Q: How does a nanobody grip a helical surface where greasy leucine and isoleucine side chains lie among charged arginines and glutamates? The target is an IS200/IS605 family transposase from Leptospira kmetyi.

Target: MKIIKLDKIKRKSRLTHSEYRNDYHLMFATKSYNPWLNPLLIIRIRILFREKAEELNLKLYLVNGFKNHIHVLLSIPPTITISNTVRHLKGYSSRVLGKKKFWKEGYLIQSIGEKDFALAFSNIQNQAKYHRNRSAQNEIREFLKSA

Starting nanobody: QVQLVESGGGLVQAGDSLRLSCAASGRTSRTYLAGWFRQALGKEREFVAVITLTDGYTYYTDSVKGRFTISRDNAKNTVYLQMNSLKPEDTAVYYCARTGGKLRGDVDSPDAYDYWGQGTQVTVSS

Backbone model:
Amino acid sequence: MKIIKLDKIKRKSRLTHSEYRNDYHLMFATKSYNPWLNPLLIIRIRILFREKAEELNLKLYLVNGFKNHIHVLLSIPPTITISNTVRHLKGYSSRVLGKKKFWKEGYLIQSIGEKDFALAFSNIQNQAKYHRNRSAQNEIREFLKSA
Amino acid sequence: QVQLVESGGGLVQAGDSLRLSCAASGRTSRTYLAGWFRQALGKEREFVAVITLTDGYTYYTDSVKGRFTISRDNAKNTVYLQMNSLKPEDTAVYYCARTGGKLRGDVDSPDAYDYWGQGTQVTVSS
């Protein structure tokens, strides 16, 4: 697995007359935390999320997951709400996968500042290693503590 | 509008290595996935390996894990398959493939891929 170097990621975003930085760590789970996510399906989901992100003019930094949950590191422009962004990502992927109730209702999201971006990126990139001894429920608790 | 050309196949002995290359030309924007498939005589085309062209995430069929490595050089629009510790069961025509638009199927299904090379023969003798 090749790791994307952080120094090649452009994190500033621009509207016509403004600059902004709206980075988020988004997480959500499969319905009832069912372990439906295998590596092939995660690859498919990565591509589906990139397709939707291009349509919505989102800046998608990283998508990864393990068994029953997905992490997304992205920038959301001020012109679209967080709730609409999440609805589009979950809805599009669920529809293409042919499963109406693929995702659990709800999501967790946290804004990410400059000092936390590298750690969030690394943690998301190394999901299989992270979960050797940890569950999704443990990761959710850790995520909520940092809020 | 994307053309794929494989090279690097040949006849080798069991235990040997080969490196396959797949050069792409034409409009390669929006090609997010590249993969290798193989087809042995009298069998259906089967998935070998896939790589996401944007971020380098890979996956392998079980029979080649630890022996084969898929990689990419985006500057050259080329995808590689390094095949080590080759076995007679690896004998097949190897095809590279790329997606061209919206992903239309499972990543390990030939149906998901829009562009295909003509194939390169790999023969592994005892």

A: It has to cover the hydrocarbon without stranding the charges. All structures and binding effects here are computed predictions, not experimental measurements. Numbering runs sequentially along each chain, not by an antibody scheme.

Q: In the binder's CDR2, V50 grazes target I43, G56 grazes target K2, and D55 touches target I4 and salt-bridges R46. Does V50F+D55N+G56Y enhance predicted affinity?

A: No, it is greatly diminished, and the starting design stays. No reliable pose emerges, so lost charge pairing and added bulk are only possible causes.

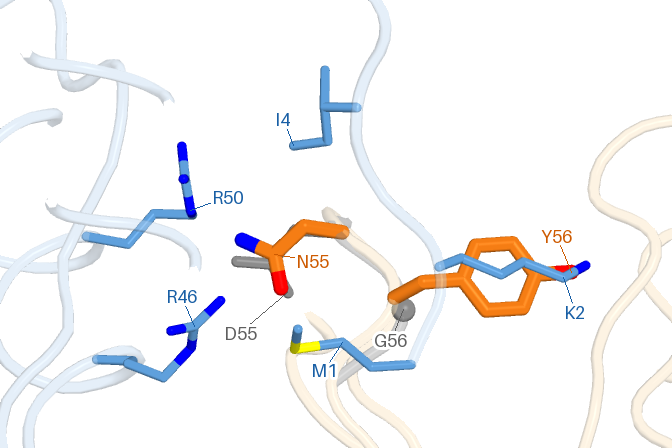
D55N and G56Y overlaid on the earlier pose near target K2, I4 and R46, with old side chains gray, new ones orange and target residues blue. These views use one predicted model apiece and draw its polar contacts as dashes; the description keeps to bonds found in a majority of the models.

Q: D55E+D108W lengthens that same acid and enlarges a CDR3 residue resting on target L40. Is the predicted effect enhancing, neutral or detrimental?

A: Strongly detrimental, with no dependable pose. Position 55 keeps its charge, so glutamate's reach or the replacement of D108 may be responsible.

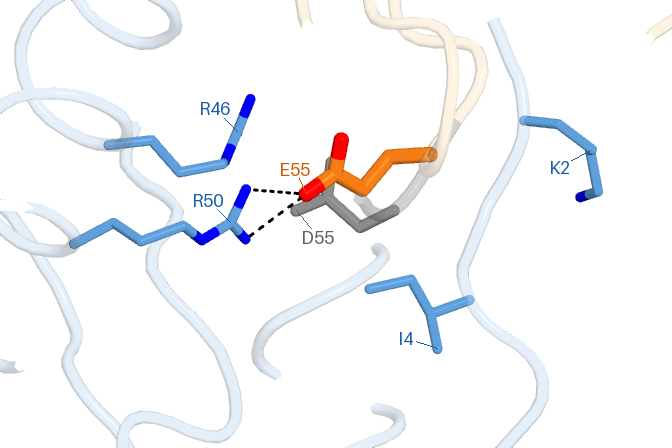
D55E near target I4, R46 and R50.

Q: In CDR1, Y32 lies against target I47, R50, E51 and E54, hydrogen-bonding to the last, and L33 touches I47. CDR3's D106 salt-bridges target R44. Does Y32R+L33F+D106V strengthen the hold?

A: No, predicted binding gets far weaker. The mutant cannot be placed reliably, and no single change can be blamed.

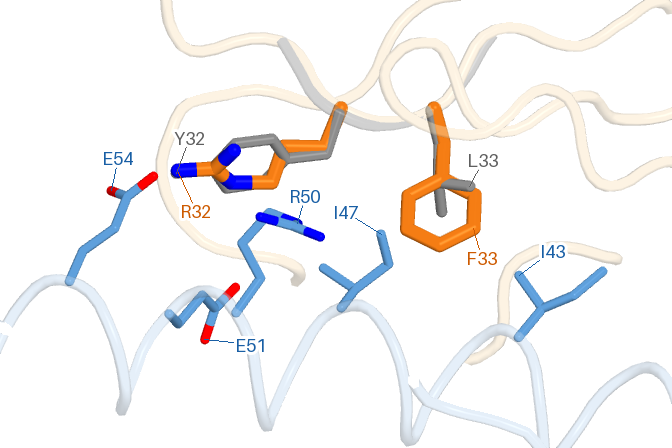
Y32R and L33F overlaid on the earlier pose near target I47, R50 and E54.

Q: Binder R30 salt-bridges target E54, which is also Y32's hydrogen-bond partner. Is R30N+Y32F a stronger binder?

A: No, it is predicted to be weaker. N30 has no lasting contact, and F32 touches only target R50 and E54. Losing both polar links to E54 plausibly hurts in this background.

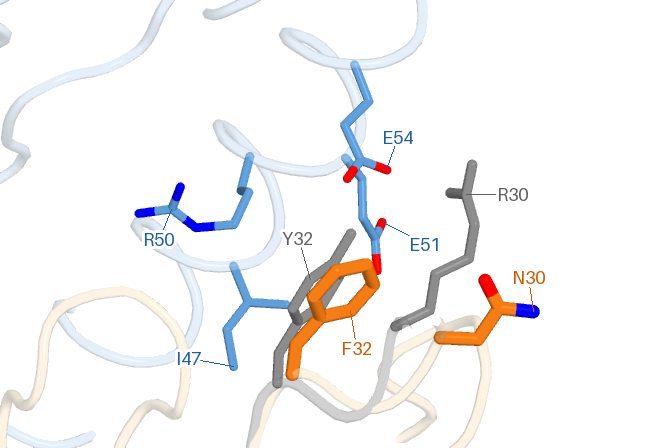
R30N and Y32F near target R50, E51 and E54.

Q: CDR2's T54 rests on target R50, and binder D106 pairs with target R44. Does T54R+D106P bind less well than the start?

A: No, it is predicted to bind better and becomes the current lead. R54 lies against target R50 despite their like charges and salt-bridges target E54, while P106 only brushes target R44. Binder Y57 gains target L62, and D55 loses its bridge to target R46. The new ion pair, or proline stiffening CDR3, may outweigh the losses.

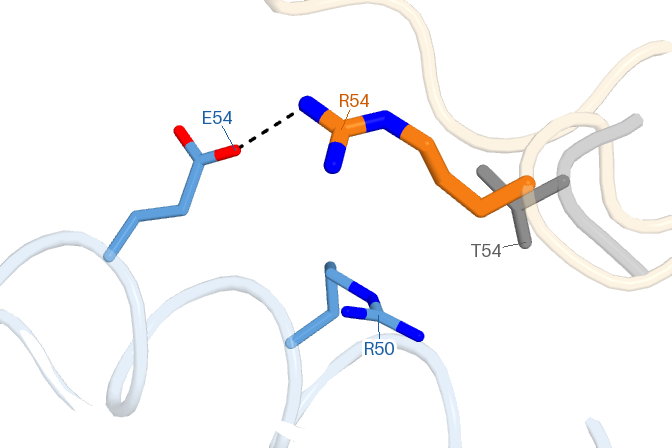
T54R beside target R50 and E54.

Q: Binder R30 now lacks a steady partner, and CDR3's G105 makes a backbone hydrogen bond to target R44. Is R30S+G105Y a gain or a loss?

A: A large predicted loss. S30 stays unengaged, Y105 keeps the backbone bond, and binder L103 adds one to target R44. However, binder Y32 loses its packing on target R50 and E51 and its hydrogen bond to E54, suggesting that CDR1 is disturbed.

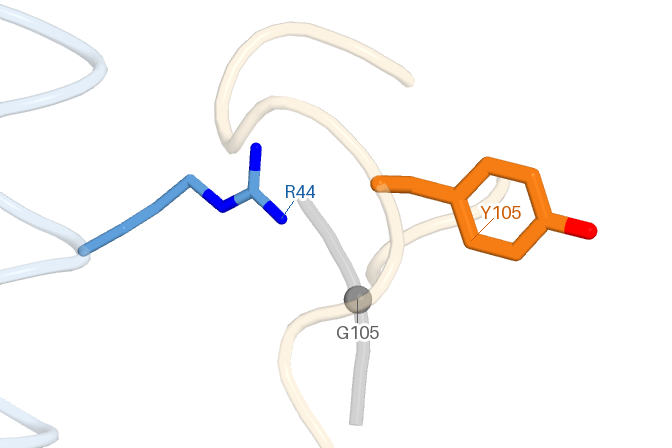
G105Y beside target R44.

Q: Binder L33 touches target I47, and CDR2's Y59 covers target P39 and L40. Does L33F+Y59V enhance affinity over the current lead?

A: No, predicted affinity is sharply diminished, and the pose is uncertain. Phenylalanine may crowd I47, or valine may be too short to cover its patch.

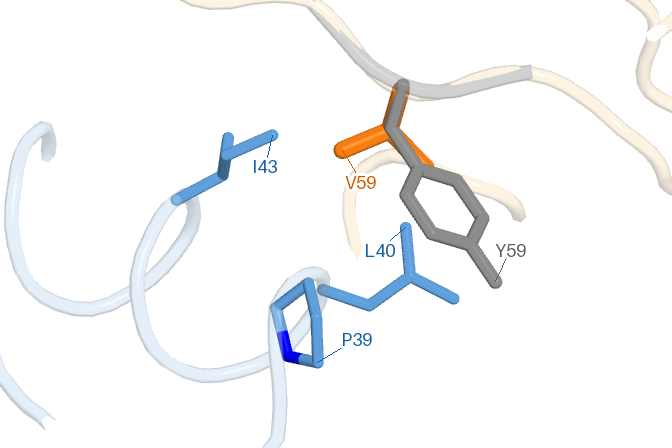
Y59V overlaid on the earlier pose near target P39, L40 and I43.

Q: Binder Y32 retains its original contacts, D55 now pairs with target R50, and CDR3's K102 leans on target E51. How would you classify Y32H+D55N+K102R?

A: Highly detrimental to modelled binding. Neutralizing D55 could matter, but there is no trustworthy pose to explain the drop.

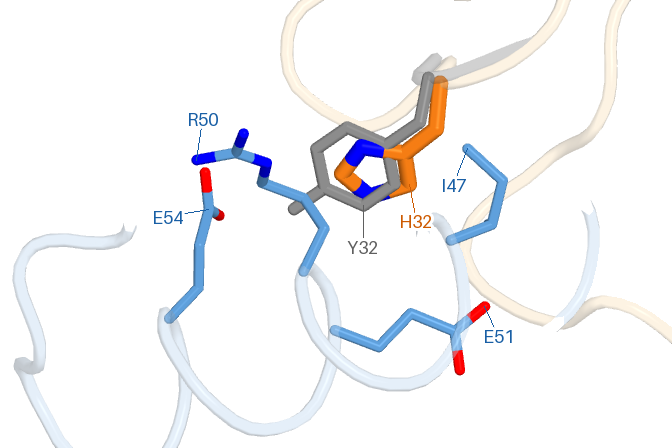
Y32H overlaid on the earlier pose near target I47, R50, E51 and E54.

Q: R30S+Y32S+D114A removes that tyrosine ring and changes two binder residues without stable contacts, R30 and CDR3's D114. Does it strengthen the hold?

A: Yes, predicted binding strengthens, making this the current lead. S32 touches only target I47, S30 and A114 remain unengaged, and binder Y57 loses target L62. These contacts don't explain the gain, though the ring appears dispensable here.

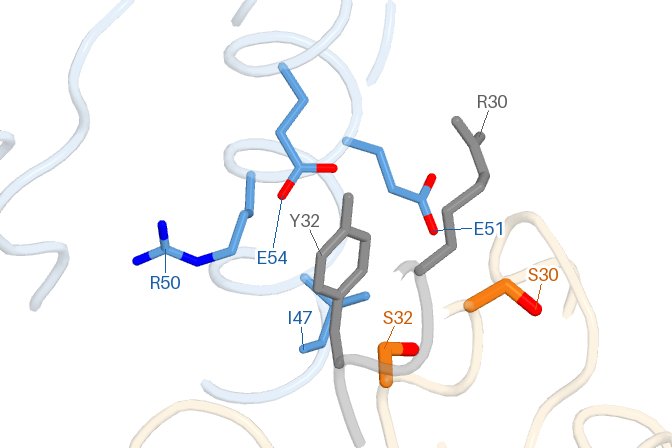
Y32S and R30S near target I47, R50 and E54.

Q: Binder Y59 covers target P39 and L40. CDR3's L103 nestles against target R44 and I47, with a backbone hydrogen bond to E51. Is Y59W+L103Q a stronger binder?

A: No, it is predicted to be much weaker, with no settled pose. Polar glutamine may suit I47 poorly, or tryptophan may not fit.

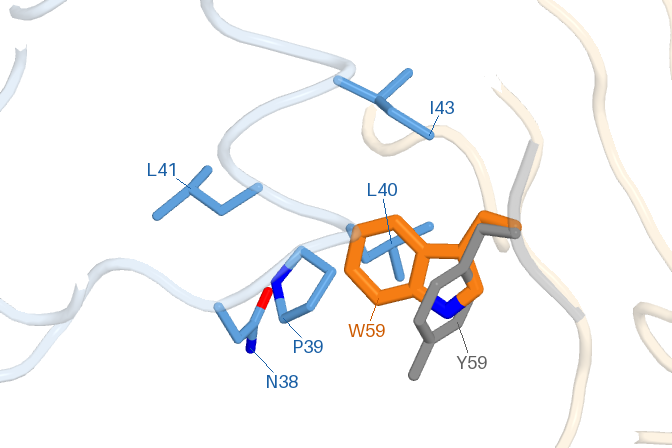
Y59W overlaid on the earlier pose near target P39 and L40.

Q: In CDR2, T52 touches target I47 and Y57 touches target R46, while CDR3's D108 meets target L40. Does T52D+Y57W+D108L bind less well?

A: Yes, far less well in the prediction. Yet D52 salt-bridges target R46 and R50, W57 touches target R46 and N64, L108 keeps L40, and binder L33 gains target I43. The contacts don't account for the loss; one possibility is the cost of stripping water from an aspartate near I47.

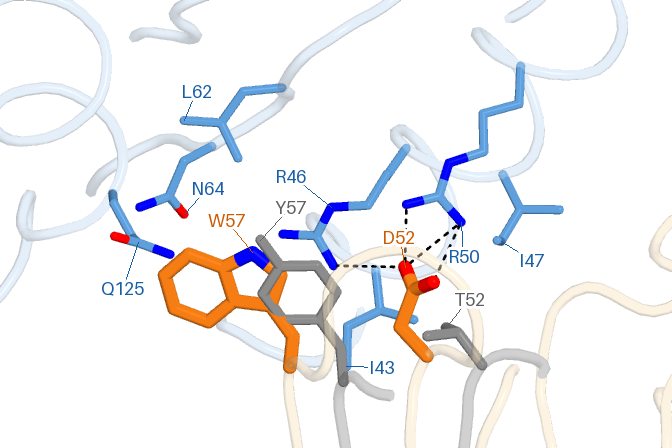
Y57W and T52D near target R46, I47, R50 and N64.

Q: CDR1's T31 has no persistent contact, and binder G105 still bonds to target R44 through the backbone. Is T31S+G105Y a gain or a loss?

A: A predicted gain, and the current lead takes both changes. S31 stays unengaged and Y105 keeps the bond, while binder R104 adds a backbone hydrogen bond to target R44 and P106 settles against it. CDR3 may wrap that arginine more closely. G105Y also appears in an earlier losing mutant, so its effect may depend on the surrounding sequence.

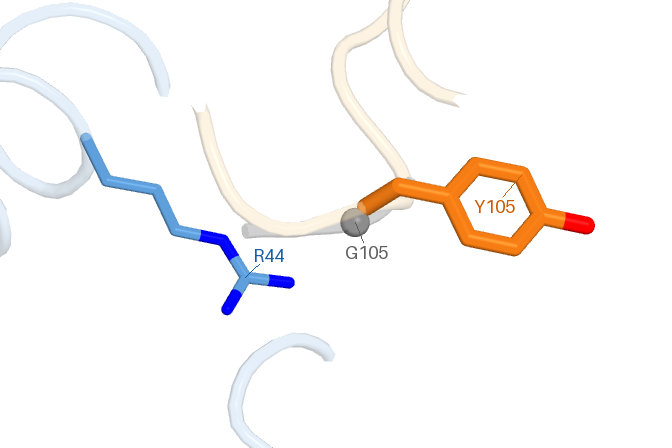
G105Y next to target R44.

Q: Binder Y105 and P106 engage target R44, and neighboring V107 sits against target L40, I43 and R44. Does Y105E+P106Q+V107Q enhance affinity?

A: No, predicted affinity is diminished. E105 only skims target R44, and Q106 shifts to target L40. Q107 touches both and hydrogen-bonds to L40's backbone, but loses I43. The polar bond probably cannot repay the looser wrap and lost hydrophobic cover.

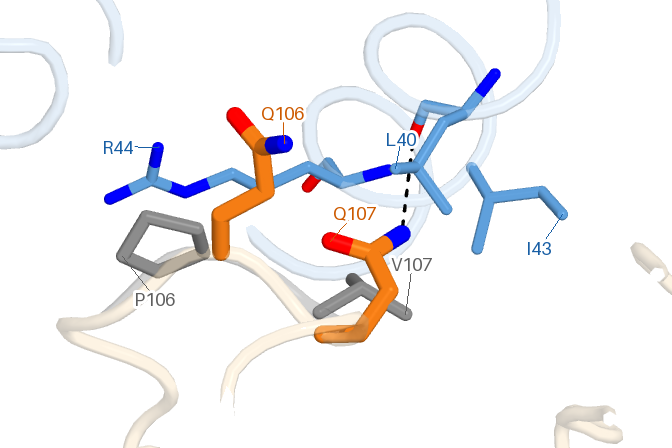
V107Q and P106Q near target L40, I43 and R44.

Q: Binder L103 lies on target R44 and I47, and D108 on target L40. Is L103R+D108S enhancing, neutral or detrimental?

A: Severely detrimental in the prediction, leaving no credible pose. A positive charge between R44 and I47 looks unfavorable, though losing D108 may contribute.

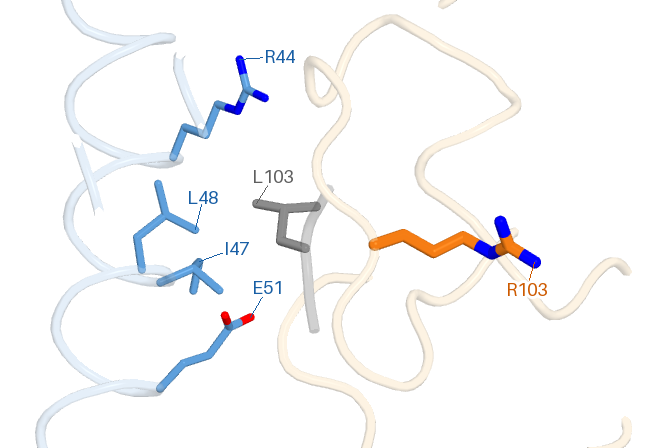
L103R overlaid on the earlier pose near target R44, I47 and E51.

Q: P106T+D108S replaces the binder's proline against target R44 and its aspartate against target L40. Does it strengthen the hold?

A: No, computed binding gets much weaker, and the placement is unresolved. Either original residue might help shape CDR3.

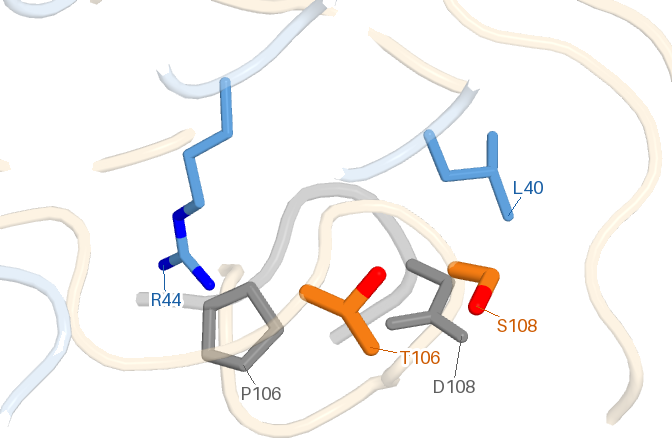
P106T and D108S near target L40 and R44.

Q: Binder K102 touches target E51, while R104 hydrogen-bonds to target Y92 and, through the backbone, R44. Is K102M+R104V a stronger binder?

A: No, it is expected to be far weaker, and no convincing pose appears. Removing positive charge near target E51 and E55, or the bond to Y92, could explain it.

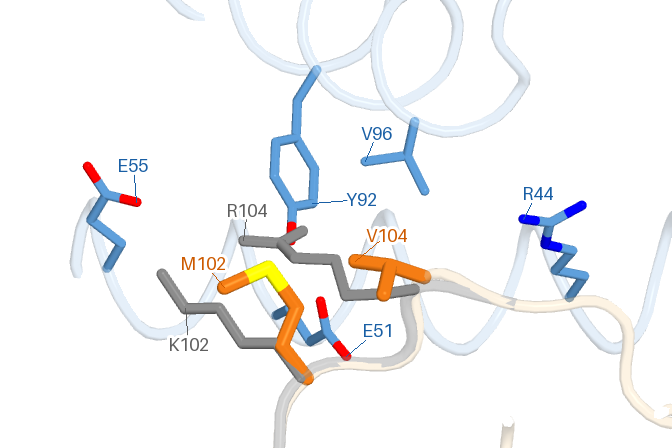
R104V and K102M overlaid on the earlier pose near target R44, E51, E55 and Y92.

Q: Which design comes out best overall?

A: The one carrying R30S+T31S+Y32S+T54R+G105Y+D106P+D114A. It is predicted to bind far better than the start, with a confidently modelled interface.

Final nanobody: QVQLVESGGGLVQAGDSLRLSCAASGRTSSSSLAGWFRQALGKEREFVAVITLRDGYTYYTDSVKGRFTISRDNAKNTVYLQMNSLKPEDTAVYYCARTGGKLRYPVDSPDAYAYWGQGTQVTVSS

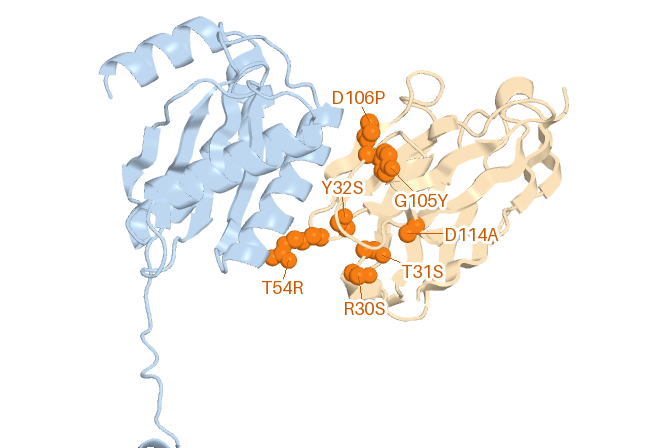
The final complex, with the target pale blue, the binder pale orange and side chains that differ from the start as orange spheres.

Q: What does this target want from a binder?

A: The predictions favor hydrophobic cover for target P39, L40, I43 and I47, supplied by the binder's aliphatic L33, L103 and V107 and aromatic Y57 and Y59. They also favor a CDR3 wrapped around target R44, with backbone bonds from R104 and Y105 and packing from P106. Around that core, binder K102 meets target E51, R104 reaches target Y92, D108 rests on target L40, and R54 lies along target R50. A small serine suffices at binder position 32.

They disfavor mutants that make binder positions 103 or 107 polar, enlarge L33, strip the charges from K102 and R104, or replace D55, Y59 or D108. Because the changes come in groups, each of these preferences is an inference, and extra salt bridges alone do not assure better predicted binding.